# Minibinder design against a DUF4442 domain-containing protein

The target is a DUF4442 domain-containing protein from Bacteroidota.

Target sequence: MNYETELNKKFVSLLTSKWKMKVYMLSKLPLAFVAGLRVERFDLDGATVSVPFRFLTKNPFGSIYFAPLSMAAELSSGLLALEAVKSADRPVSMLVLQMNAEYYKKAKTRIFFSCNDRKQLHASVNKAIETSVGQTFESIIEGIDLNGDLIARFLVIWTFKSK

Starting minibinder: SSDDDDFAPVIYELKNGSEETQQEVKKHLRKDLKVAQEYARLLKKRIKANPGTILGRIFSHELRETESYIQTVEDLLEN

All structures and outcomes below are computed predictions, plausible but unverified by experiment.

## 1. Y39F

Y39F was predicted to be neutral, so the starting design remained the current lead. Like tyrosine, phenylalanine at this helix 2 position packed against the target's Trp19, Lys22, Val23, Leu26 and Phe33, suggesting that the hydroxyl added little on this largely nonpolar patch.

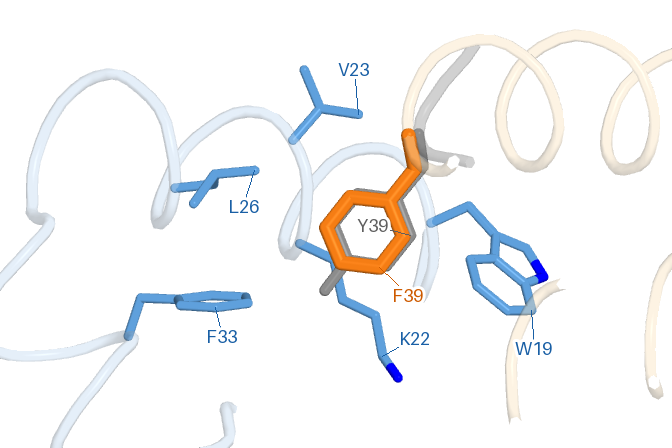
Y39F beside target Trp19, Lys22, Val23, Leu26 and Phe33, with the old side chain gray, the new one orange and target residues blue. In every panel, a dashed line is a polar contact in that particular model; some don't hold up in repeat predictions, and the text doesn't count them.

## 2. F7L+A8R+A36M

F7L+A8R+A36M ranked better and became the current lead. Helix 1 positions 7 and 8 made no lasting target contact before or after. In helix 2, Met36 lay against target Trp19 as Ala36 had, perhaps covering more of the ring. However, the binder's Arg46 and Thr66 lost packing, and its Tyr69 lost a hydrogen bond to target Trp19. The contacts did not explain the gain, and no substitution could be credited individually.

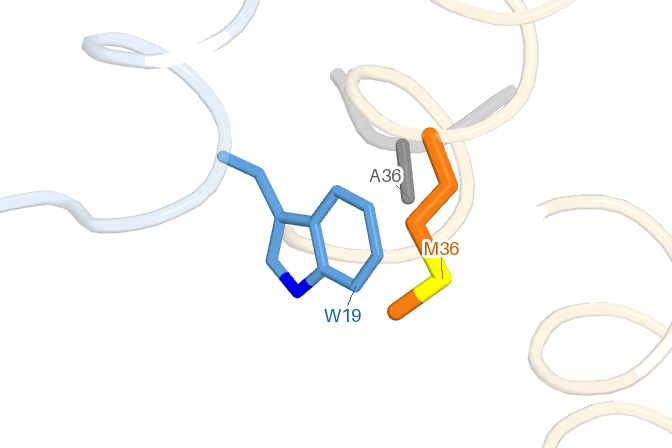
A36M beside target Trp19.

## 3. D32S

The calculation favored D32S, which was added to the current lead. In helix 2, Asp32 had only grazed target Trp19. Ser32 instead packed on target Leu15 and hydrogen-bonded with target Thr16 through side-chain and backbone atoms. Helix 1 also gained contacts, with Pro9 on target Asn8 and Phe11, and Glu13 on target Thr5. A small, uncharged hydroxyl side chain probably allowed a closer fit than the carboxylate.

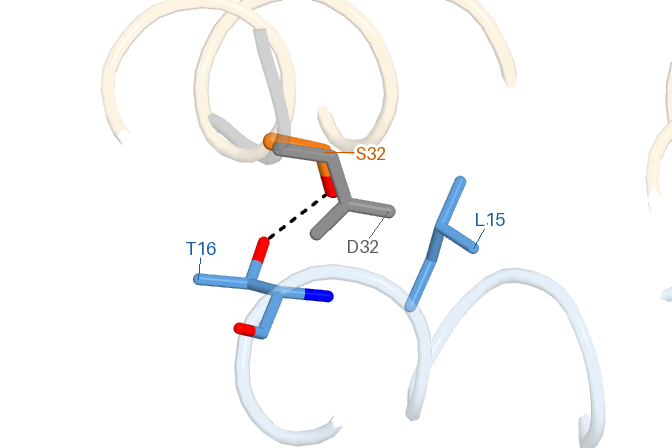
D32S near target Leu15 and Thr16, with the old binder superposed on the new pose.

## 4. E13Q+Y39F+I54A

This mutant ranked worse than the current lead and was dropped. In helix 1, Gln13 still touched target Asn8 but lacked the glutamate's hydrogen bond to it and its packing on target Thr5. Phe39 kept the tyrosine's partners, and position 54 in helix 3 stayed off the interface. Since Y39F had been neutral earlier, the lost Glu13 contacts or poorer helix support from Ala54 seemed likelier causes.

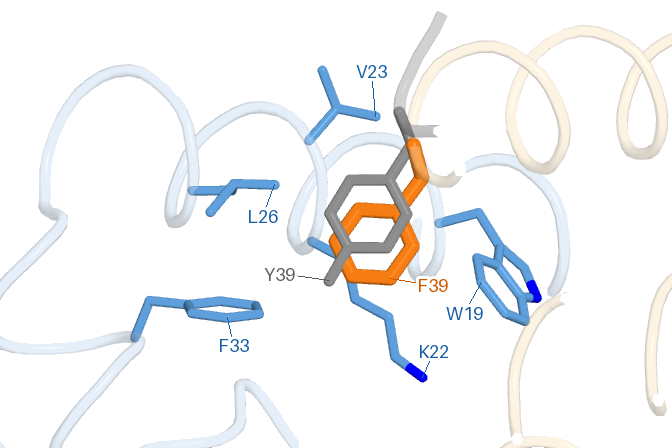
Y39F among target Trp19, Lys22, Val23, Leu26 and Phe33.

## 5. S1K+L43Y+E62L

S1K+L43Y+E62L was strongly disfavored and discarded, with no reliable binding pose predicted. In the current lead, Glu62 in helix 3 formed a salt bridge with target Lys22, which leucine cannot do. Tyrosine may also have crowded the spot where Leu43, in helix 2, met target Leu26. The N-terminal lysine added positive charge where Ser1 had brushed target Lys22 and Arg38. Any of the three could have contributed.

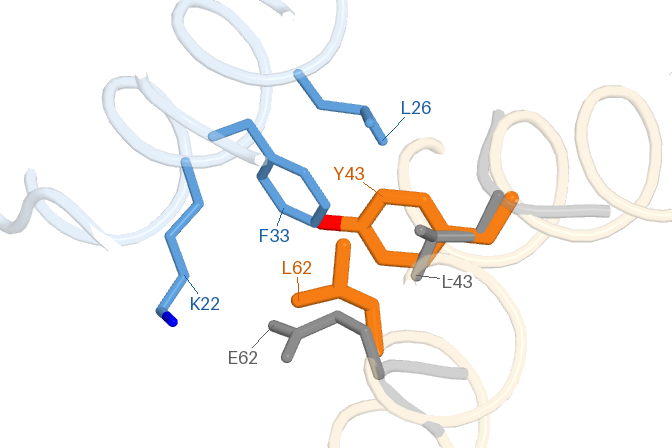
E62L and L43Y near target Lys22, Leu26 and Phe33, superposed on the earlier design's pose.

## 6. E13D+Y39L+L55I

E13D+Y39L+L55I was predicted to be deleterious and was not kept. The shorter Asp13 retained the hydrogen bond to target Asn8 but no longer reached target Thr5. Leu39 kept the tyrosine's partners, and Ile55 in helix 3 met target Val34 as leucine had. Elsewhere, the binder's Ser32 lost its packing on target Leu15 and a backbone hydrogen bond to target Thr16, so a small shift in fit may have been responsible.

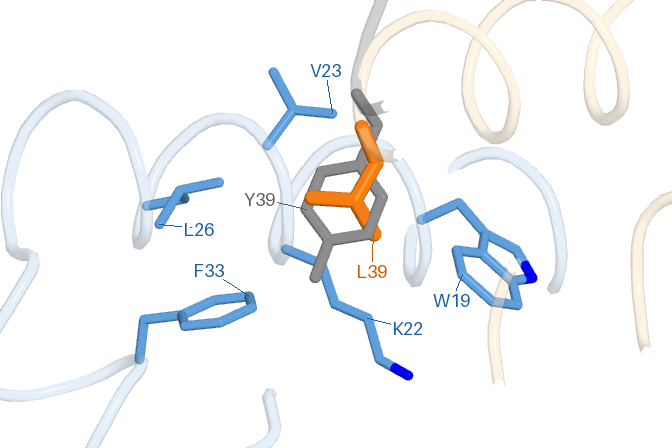
Y39L among target Trp19, Lys22, Val23, Leu26 and Phe33.

## 7. S1A+L42F+L43I

The calculation disfavored this mutant, leaving the current lead in place. Ala1 made no steady contact. In helix 2, Phe42 packed on target Val23, which Leu42 had only skimmed, but Ile43 gave up most of the leucine's contact with target Leu26. The binder's Tyr39 also lost touch with target Phe33. The larger ring and the β-branched isoleucine may have fitted this nonpolar surface less well than two leucines.

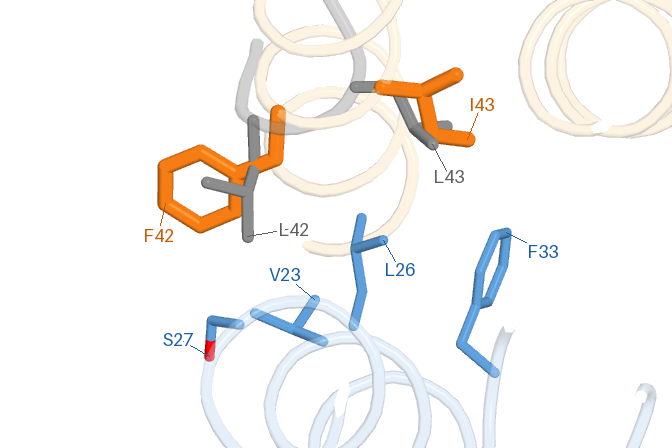
L42F and L43I near target Val23, Leu26, Ser27 and Phe33.

## 8. Y69K

Y69K ranked far worse and was rejected, as the model could no longer place the binder with confidence. Tyr69 in helix 3 had rested against target Trp19. Lysine removed that aromatic surface and introduced positive charge facing a lysine-rich target helix, either of which could have been costly.

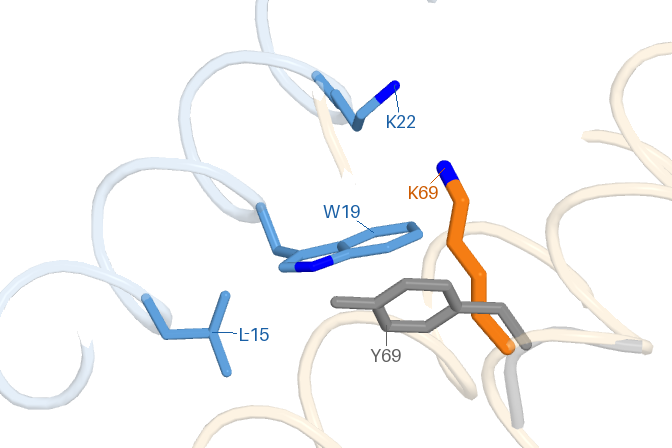
Y69K near target Leu15, Trp19 and Lys22, superposed on the earlier design's pose.

## 9. K31R

K31R made no appreciable difference to the ranking and was not adopted. Both side chains at this helix 2 position only brushed target Thr16, consistent with a peripheral site that accepted either basic residue.

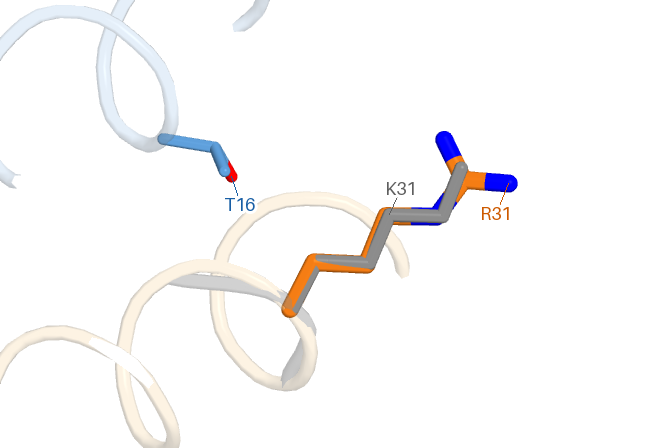
K31R beside target Thr16.

## 10. S2I+M36G+Y69I

S2I+M36G+Y69I ranked worse and was set aside. Near the N-terminus, Ser2 had scarcely reached target Lys22, whereas Ile2 packed on target Leu15, Lys18, Trp19 and Lys22. Ile69 preserved contact with target Trp19, but Gly36 nearly lost it, and the binder's Pro9 and Glu13 gave up interactions with target Asn8. Glycine's missing side chain and weak helix propensity may have outweighed the new packing, although its effect was not isolated.

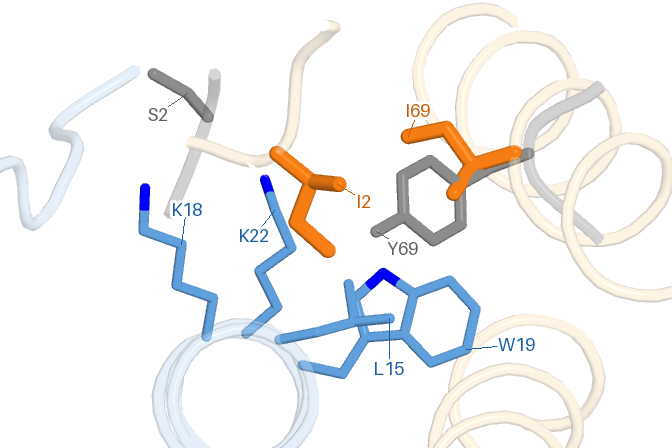
S2I and Y69I near target Leu15, Lys18, Trp19 and Lys22, with the old binder superposed on the new pose.

## 11. E62D

E62D was predicted to be strongly deleterious and was discarded, yielding no trustworthy pose. Glu62 had both paired with target Lys22 and packed on target Phe33. Aspartate keeps the charge but is one methylene shorter and less suited to helices. Together with mutant 5, this suggested that the position needed both reach and negative charge.

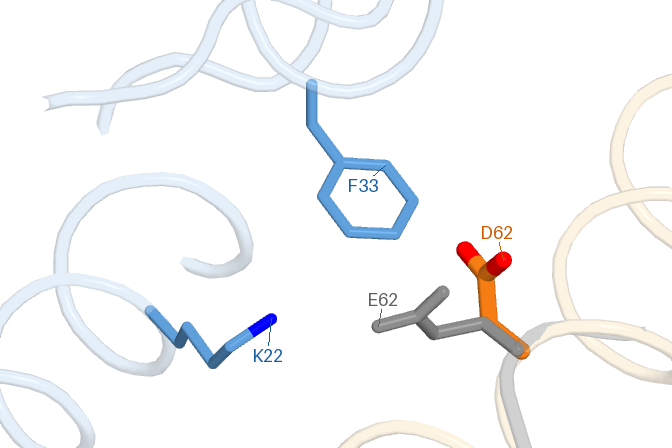
E62D near target Lys22 and Phe33, superposed on the earlier design's pose.

## 12. D6V

D6V was disfavored, so Asp6 stayed in helix 1. The aspartate had formed a salt bridge with target Lys18 and packed on target Phe11. Valine lost both interactions and packed on target Leu15 and Lys18 instead, while the binder's Pro9, Glu13 and Thr21 each lost a contact. Nonpolar packing apparently did not compensate for the ion pair.

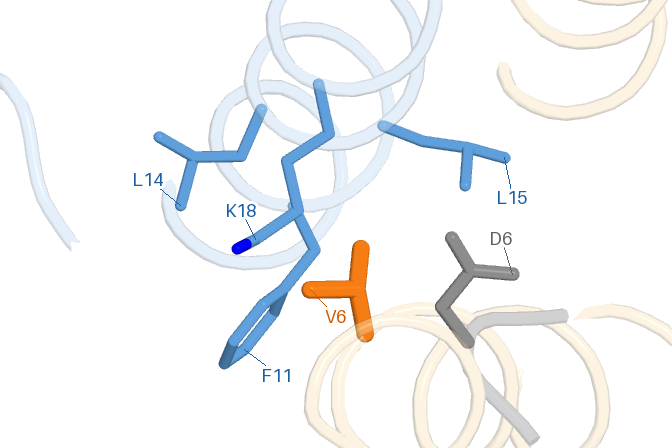
D6V near target Phe11, Leu14, Leu15 and Lys18.

## 13. E13D+H28Y+L42D

This mutant ranked below the current lead and was not pursued. Asp13 lost the glutamate's contacts with target Thr5 and Asn8 and sat near target Glu4, where like charges would repel. In helix 2, His28 had packed on target Val12 and Ser13, whereas Tyr28 met target Lys9 and Val12. Asp42 touched target Leu26, placing a charge against a nonpolar side chain. Either aspartate could plausibly have hurt.

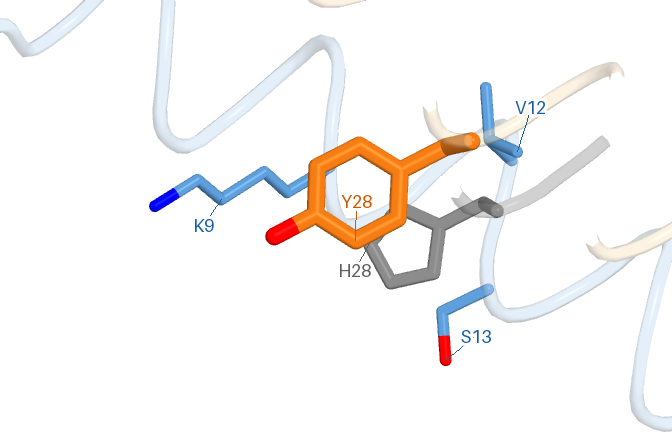
H28Y near target Lys9, Val12 and Ser13.

## 14. P9T+I58T+F59S

The calculation strongly disfavored P9T+I58T+F59S, which gave no dependable pose and was dropped. In the current lead, Pro9 packed on target Asn8 and Phe11. In helix 3, Phe59 covered target Leu26 and Phe33, while Ile58 lightly touched target Phe33, Val34 and Leu56. Replacing all three with small polar residues probably removed needed hydrophobic surface.

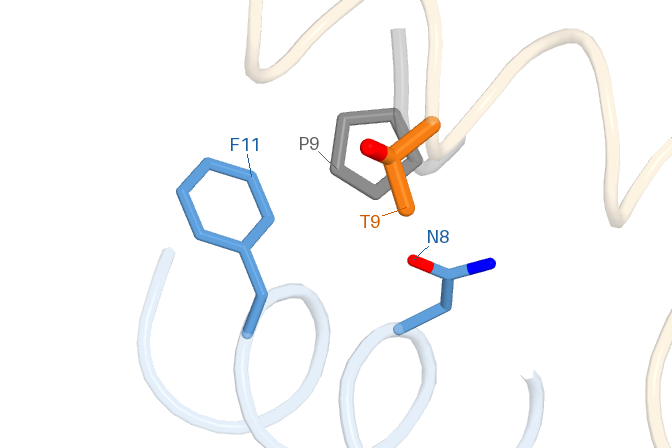
P9T near target Asn8 and Phe11, superposed on the earlier design's pose.

## 15. S1H

S1H ranked about level with the current lead and was not retained. Ser1 had only marginal contact with target Lys22 and Arg38, and His1 had no persistent contact, so this terminal residue appeared to contribute little.

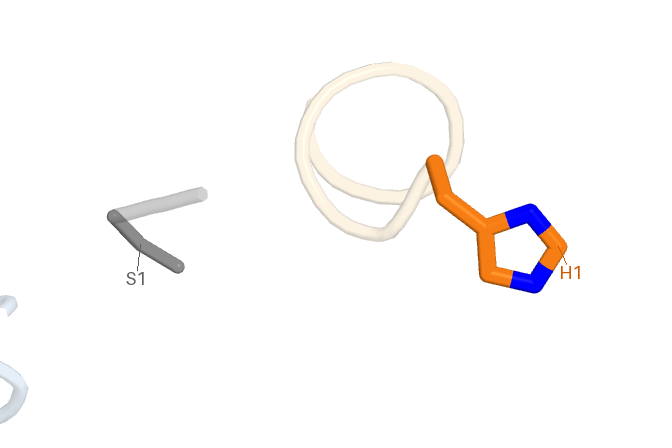
S1H with the old binder superposed on the new pose and no target residue close enough to draw.

## Final design

The best design was mutant 3, carrying F7L+A8R+D32S+A36M. It ranked far better than the starting design, and its interface was predicted with confidence.

Final sequence: SSDDDDLRPVIYELKNGSEETQQEVKKHLRKSLKVMQEYARLLKKRIKANPGTILGRIFSHELRETESYIQTVEDLLEN

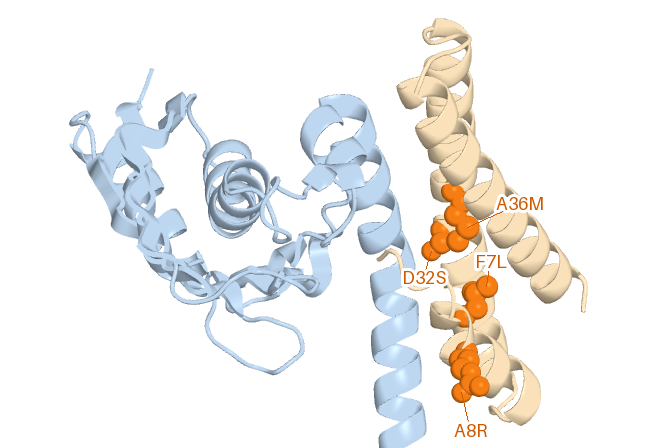
The final complex, with the target pale blue, the binder pale orange and side chains that differ from the start as orange spheres.

## What the predictions favored

The predictions favored nonpolar coverage of the target's Trp19, Val23, Leu26 and Phe33, supplied by the binder's Val35, Met36, Tyr39, Leu43, Phe59 and Tyr69. Position 39 accepted either tyrosine or phenylalanine. Around this patch, the best design placed a small hydroxyl residue at 32 against target Thr16, glutamate at 62 against target Lys22, and aspartate at 6 against target Lys18. Its Pro9 and Glu13 extended the interface to target Asn8, although neither was tested alone.

The clearest substitutions to avoid were aspartate at binder position 62 or 32, lysine at 69 and valine at 6. Glycine at 36, changes at 13 or 43, and polar residues at 9, 58 and 59 were disfavored too, but only in combinations. Histidine at 1 and arginine at 31 were tolerated without predicted benefit.